The target was a DUF930 domain-containing protein from an unclassified Escherichia, possibly just one domain of it.

Target sequence: MITARLLFTGALILPTISFSSVLTTQQKNYLEEIMTTQISNEQDRTVIKNEWTEAHQIAEFLCRPVATTVIQRQESLVEKVILSDGEQNTLILHSPIRLTGNGQYLISGEKWIPFYFRCDLSSITGKVTRFVIDHHTPFPHRNAVLQ

Starting minibinder sequence: SSEEEVRRILERRGLRFEQPFNPDLFRTAVRHYFRNSGRPAEDAEAFADEVQERILRFRRYFFGDDDLAE

The two are predicted to dock like this:
């Protein structure tokens, strides 16, 4: 029996690097700065760091404020923007510079409008560089896990 | 452990910002869980108070309101 870590030929061809989109130190520092500014309670921040995925944290703290501005320019009646579908199952951090997923915005009344989004980030500053939506992507139906 | 998992599940449900938070339904669910687990009723109330307070704080952090269901 030989120890064959990353020497497995199949593993090297299908690198796990594509699933471990690691944020740069500058991005992590910026996210921490924004989270600390927005969430004053230290215990609440600890809960977020322990229980939210990195993609979810980026979506809600970094992408959502820009998304709100972008969407409000097109829909003046927009009241709320959410960049998750409750379980964050659609959020994918592809690389330090790109997050995608499903989101929704609330227009007056109580109507939630679904959209697919892409949020581009600077790997150097952590700031959002572009936010784009597309209403043509079908929403996957997600079940809550309660078991 | 199972209680921590239940707490996380209930918190995630209350943090589904696309839905109003319904305190009565939430507390009823907590009481049911504690009753079925043979746990004291006062523990259910304390648990519900703590989790609800966090859910409402989070809704205010992101949207500035509680968005409570009636």
């Amino acid at each position: 029996m030989i120890t064959a870590r990353l020497l497995f030929t199949g593993a090297l061809i299908l690198p796990t690097i594509s699933f471990s989109s690691v944020l740069t130190t500058q991005q992590k520092n910026y996210l921490e700065e924004i989270m600390t500014t927005q969430i004053s309670n230290e215990q609440d921040r600890t809960v977020i760091k322990n229980e939210w995925t990195e993609a979810h944290q980026i979506a809600e703290f970094l992408c959502r404020p820009v998304a709100t501005t972008v969407i409000q320019r097109q829909e003046s009646l927009v009241e709320k923007v959410i960049l998750s579908d409750g379980e964050q199952n659609t959020l994918i951090l592809h690389s330090p510079i790109r997050l995608t997923g499903n989101g929704q915005y609330l227009i007056s009344g109580e109507k939630w409008i679904p959209f697919y989004f892409r949020c581009d980030l600077s790997s150097i500053t952590g700031k959002v560089t572009r936010f784009v939506i597309d209403h043509h992507t079908p929403f996957p139906h997600r079940n809550a896990v309660l078991q | 452990s199972s209680e921590e998992e239940v707490r996380r599940i209930l918190e995630r449900r209350g943090l589904r910002f696309e839905q109003p938070f319904n305190p009565d339904l939430f507390r009823t669910a907590v009481r049911h869980y504690f009753r079925n687990s043979g746990r004291p009723a006062e523990d259910a109330e304390a648990f519900a108070d703590e989790v609800q307070e966090r859910i409402l704080r989070f809704r205010r952090y992101f949207f500035g309101d509680d968005d409570l269901a009636e």

Every structure and binding outcome here came from prediction, and none was measured.

The first step was F62Y/F63Y, in the binder's third helix. Phe62 lay against the target's Gln38, Ile39, Trp52, Glu60, Phe61 and Arg64, with a backbone hydrogen bond to Arg64, while Phe63 rested on target Lys80. Computed binding fell sharply, and the starting sequence remained the working design. The variant could not be placed reliably on the target. Burying a hydroxyl at position 62 may have been costly, though either edit could be responsible.

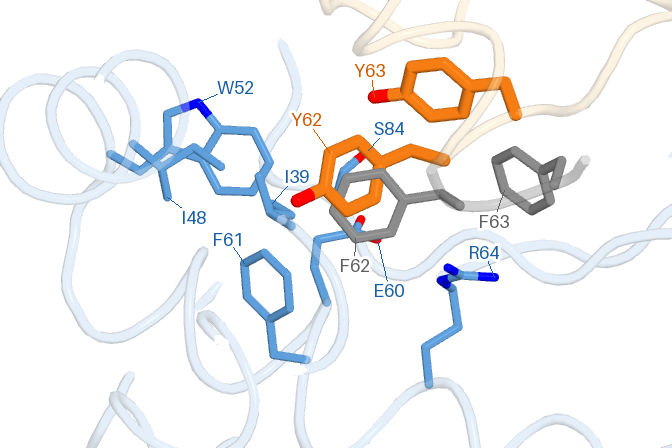
F62Y/F63Y near target Trp52, Phe61 and Arg64, with old side chains gray, new ones orange and target residues blue. In every panel, a dashed line is a polar contact in that particular model; the text follows the consensus of the predictions, so the two can differ.

Next came R57K/F63W, in the same helix. Arg57 had formed a salt bridge with target Asp44, and Phe63 had touched target Lys80. Predicted binding went far down, with no dependable complex. Lysine keeps the charge but lacks arginine's forked hydrogen-bonding group, and tryptophan needs more room, so either might have fitted poorly.

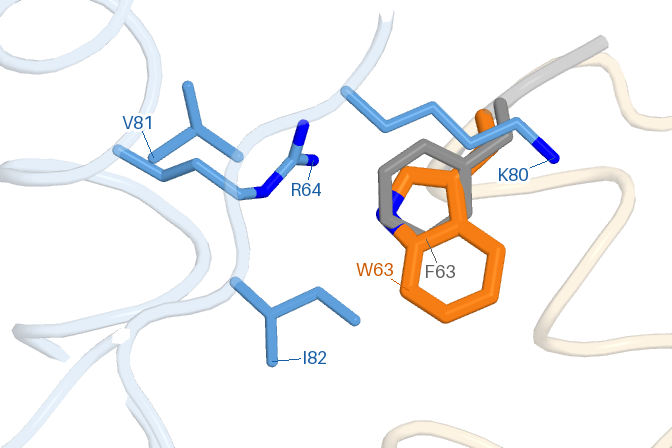
F63W beside target Lys80, Val81 and Ile82.

Step three was R13Y/R16H. Arg13, in the first helix, had no lasting target contact, whereas Arg16, in the following loop, lay on target Gly86 and paired with Glu87. The result was a steep drop in computed binding. No trustworthy pose emerged, but a shorter, mostly neutral histidine would probably give up that salt bridge.

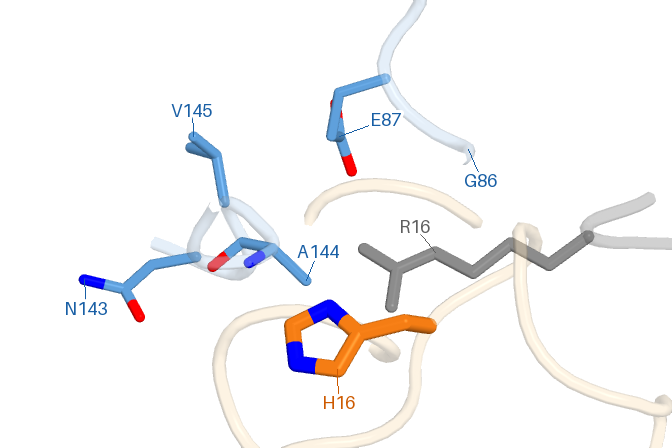
R16H overlaid on the earlier pose, near target Gly86 and Glu87.

R54F/F58H returned to the third helix, where Arg54 paired with target Asp44 and Phe58 sat against target Asp44, Ile48 and Trp52. Computed binding went down heavily, and the binder's placement became uncertain. The pair removed a charge beside an acid and put a polar ring on a greasy surface, both plausible penalties.

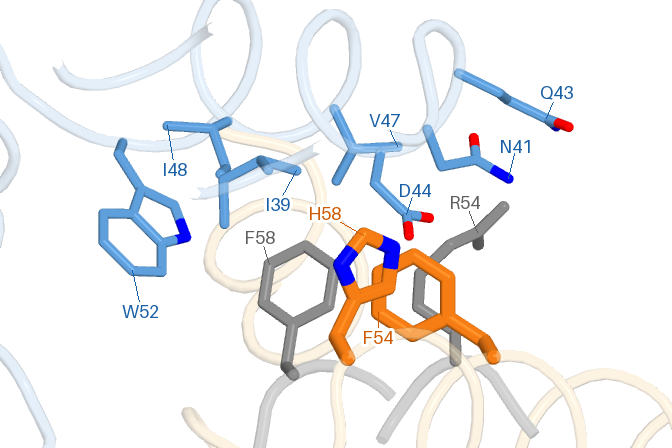
R54F/F58H overlaid on the earlier pose, facing target Asp44, Ile48 and Trp52.

With E5Q/F62L, one edit fell on Glu5, a first-helix residue with no regular target partner, and the other on Phe62, nestled against target Trp52 and Phe61. Predicted binding was much lower. There was no reliable model to inspect, though leucine may have filled that aromatic site less well than a flat ring.

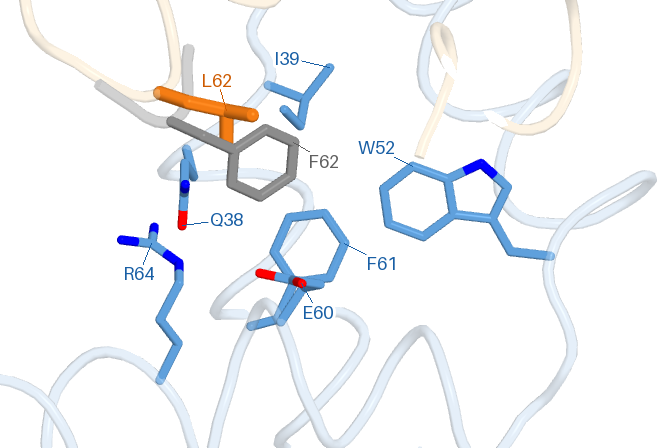
F62L overlaid on the earlier pose, near target Ile39, Trp52 and Phe61.

The sixth step was R13F/D65A. Arg13 had no steady hold on the target, but Asp65, in the binder's tail, formed a salt bridge with target Lys80. Down went computed binding, by a wide margin, leaving no convincing pose. Alanine cannot pair with lysine, which may explain it, although the new phenylalanine could also have mattered.

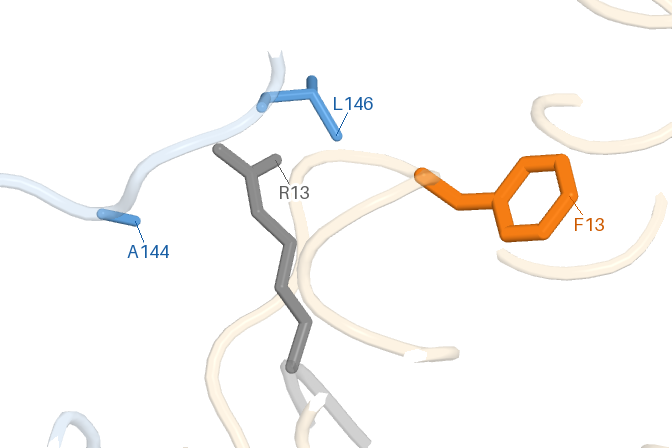
R13F overlaid on the earlier pose, near target Ala144 and Leu146.

R13K/R54Q changed Arg13 again, along with Arg54, a salt-bridge partner of target Asp44. Computed binding dropped a long way, and the complex was not predicted with confidence. Since lysine preserved the charge at 13, neutralizing position 54 seemed the likelier cause.

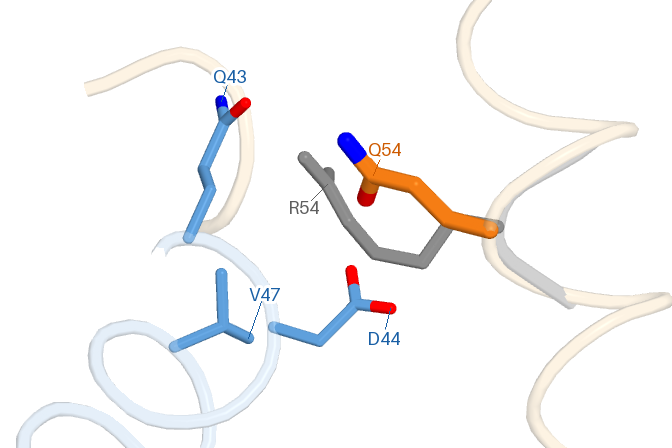
R54Q overlaid on the earlier pose, beside target Gln43, Asp44 and Val47.

F58A/F62L replaced two rings, one helical turn apart, that both touched target Trp52. Predicted binding plunged. No firm pose was found, and the smaller side chains probably left the nonpolar surface underfilled. F62L had already accompanied a large loss, so alanine's share was unclear.

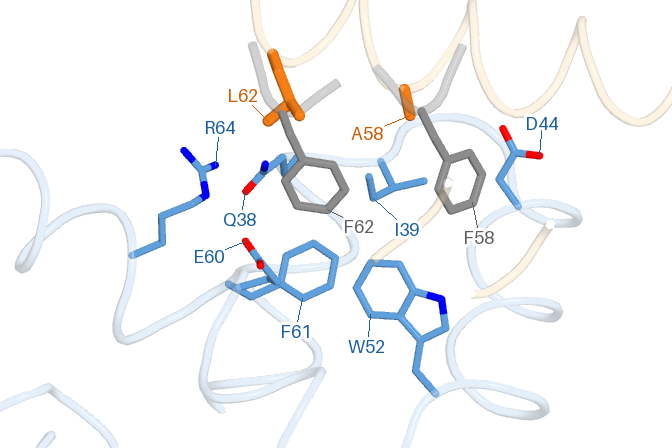
F58A/F62L overlaid on the earlier pose, near target Ile39, Trp52 and Phe61.

Step nine was F62Y/D67Q, altering the ring beside target Trp52 and Phe61 and a tail aspartate paired with target Lys80. Computed binding declined steeply, again without a credible pose. A second loss with Tyr62 added to suspicion of its hydroxyl, but glutamine also removed a favorable charge.

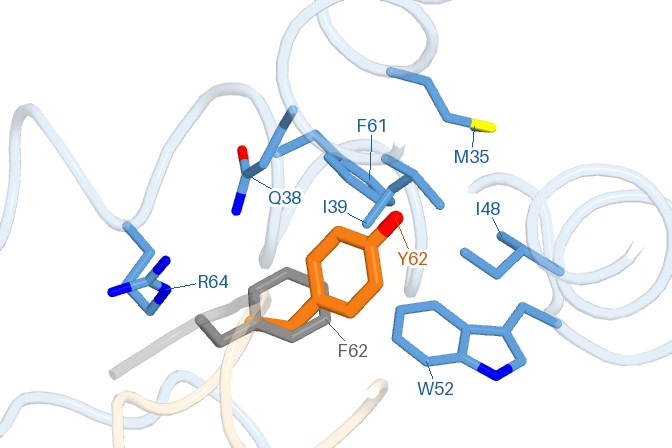
F62Y overlaid on the earlier pose, among target Ile39, Trp52 and Phe61.

In R57Y/D65S, both original residues made salt bridges, Arg57 to target Asp44 and Asp65 to target Lys80. This sent predicted binding far down. The docking was too uncertain to read, but the replacements were neutral, and their hydroxyls were probably poor substitutes for charge pairs.

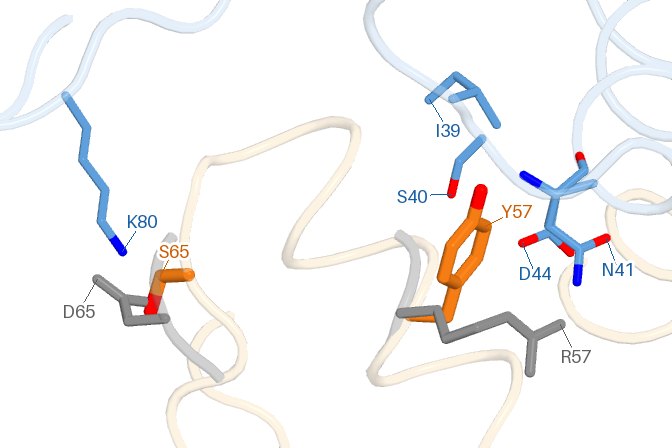
R57Y/D65S overlaid on the earlier pose, near target Asp44 and Lys80.

Then came E5N/F62I, replacing the noncontacting Glu5 and the ring that spanned target Ile39, Trp52 and Phe61. Computed binding went down, and the starting sequence was still the working design. Asn5 found no partner, while Ile62 kept the backbone hydrogen bond to target Arg64 but lost the ring's packing. Binder Phe58 gained contact with target Val47, and binder Tyr61 lost its backbone bond to target Gln38. Isoleucine was probably too short to span the site, though why this variant held a pose when the leucine ones did not was unclear.

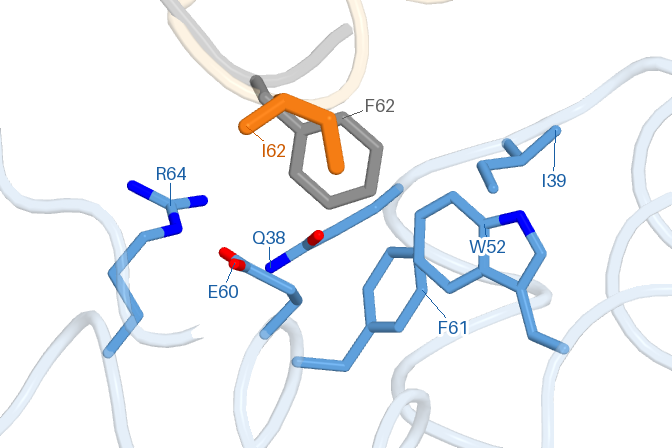
F62I near target Ile39, Trp52, Phe61 and Arg64.

Step twelve was D24L/F58L. Asp24, in the second helix, had no stable target contact, and Phe58 lay against target Asp44, Ile48 and Trp52. Computed binding went up, and this became the working design. Leu24 made no lasting contact either. Leu58 kept Asp44 and Ile48 but traded Trp52 for Val47, which binder Glu11 now touched too. Leucine may suit this aliphatic patch, being greasier than histidine, larger than alanine and more compact than phenylalanine. Still, Leu24 could have helped through the binder's fold.

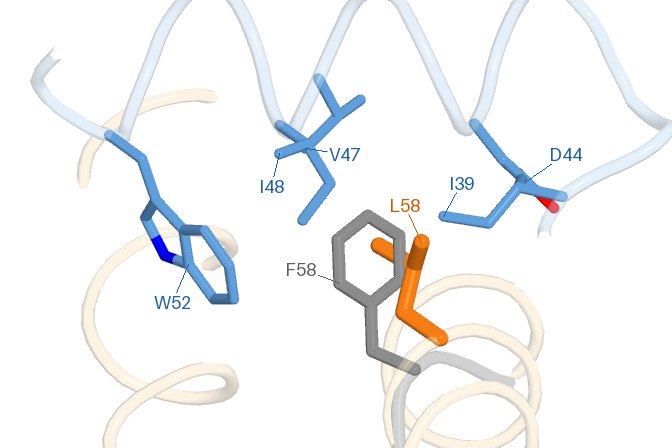
F58L against target Asp44, Val47 and Ile48.

On that background, Q19D/H32Y changed Gln19, in the loop after the first helix, and His32, in the second helix. Neither consistently touched the target. Predicted binding fell substantially, and both edits were dropped. The new residues made no steady contacts, so the interface offered no explanation.

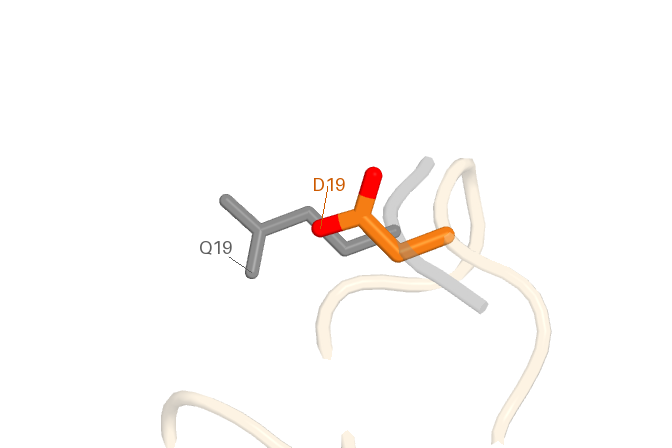
Q19D, with no target residue close enough to draw.

The next step, H32Y/A69D, combined the same tyrosine with an edit in the tail, where Ala69 also lacked a target partner. Computed binding rose, and both edits joined the working design. Neither new residue engaged the target, but binder Phe62 picked up packing on target Ile39, a contact also seen at the start. Any benefit was presumably indirect and could not be assigned to one edit. Tyr32 was at least tolerable here, which cast suspicion on Asp19 in the previous step.

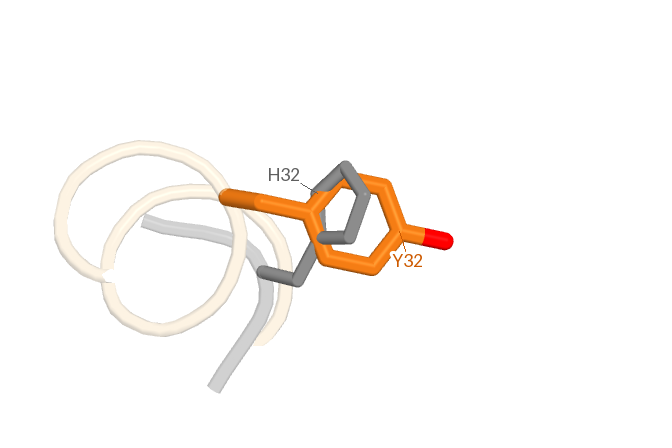
H32Y, with no target residue within drawing range.

Q19D/N22D put acids at two loop positions that had no persistent target contacts. Computed binding went down sharply, so the working design stood. The aspartates found no partners, yet their neighbors changed. Binder Leu15 lost target Ile48 and Glu51, and binder Glu18 exchanged its backbone hydrogen bond with target Trp112 for a bond to the backbone of target Gly86. Added negative charge may have reshaped the loop. Asp19 was common to two large losses, though never tested alone.

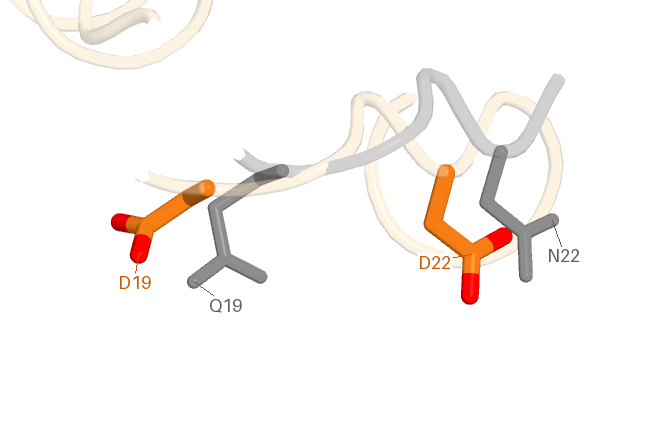
Q19D/N22D, with no target residue near enough to show.

R54Q/R57K altered both arginines paired with target Asp44, of which Arg54 also lay on target Val47. Predicted binding sank far below that of the working design, and neither edit was kept. No reliable pose remained. As with earlier edits here, the result suggested that Asp44 favored arginines as partners.

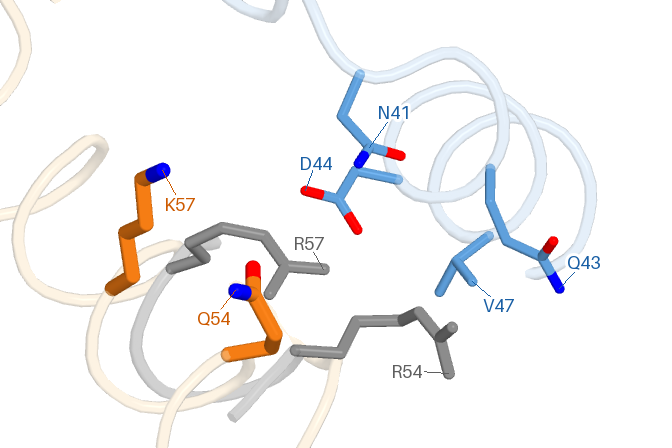
R54Q/R57K overlaid on the earlier pose, near target Asp44 and Val47.

The best design overall came from step fourteen and carried D24L/H32Y/F58L/A69D. Its computed binding was far above the start's, with a confidently predicted interface.

Final sequence: SSEEEVRRILERRGLRFEQPFNPLLFRTAVRYYFRNSGRPAEDAEAFADEVQERILRLRRYFFGDDDLDE

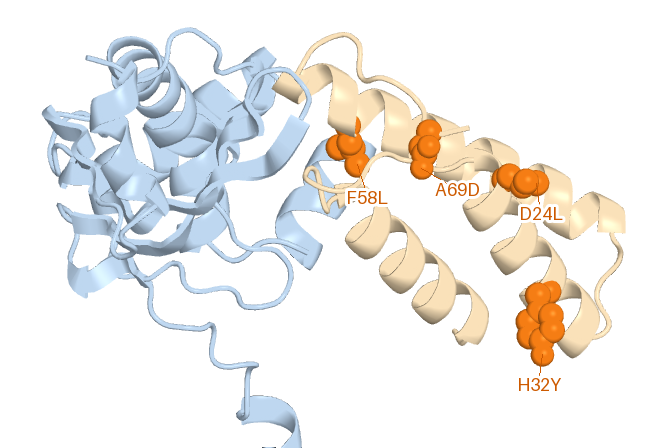
The final complex, with the target pale blue, the binder pale orange and changed side chains as orange spheres.

So what did this target want? The predictions favored a nonpolar center flanked by matched charges, though paired edits left each position's role an inference. In the binder's third helix, that meant phenylalanine at 62 against target Ile39, Trp52 and Phe61, leucine at 58 against target Ile48, and phenylalanine at 63 on target Lys80 and Ile82. Arginines at 54 and 57 paired with target Asp44. Binder Tyr61, never edited, hydrogen-bonded to target Gln38 and Asp44.

Alongside, the binder's Leu15 and Phe17 covered target Trp52, its Arg16 paired with target Glu87, and its Glu18 backbone bonded to target Trp112. The tail aspartates at 65 and 67 were also best retained, although their salt bridges to target Lys80 were not seen in the final model.

The predictions argued against replacing Phe62 or the interface arginines, enlarging Phe63, putting a tiny or polar residue at 58, and adding acid around position 19, even where the side chain itself did not touch the target.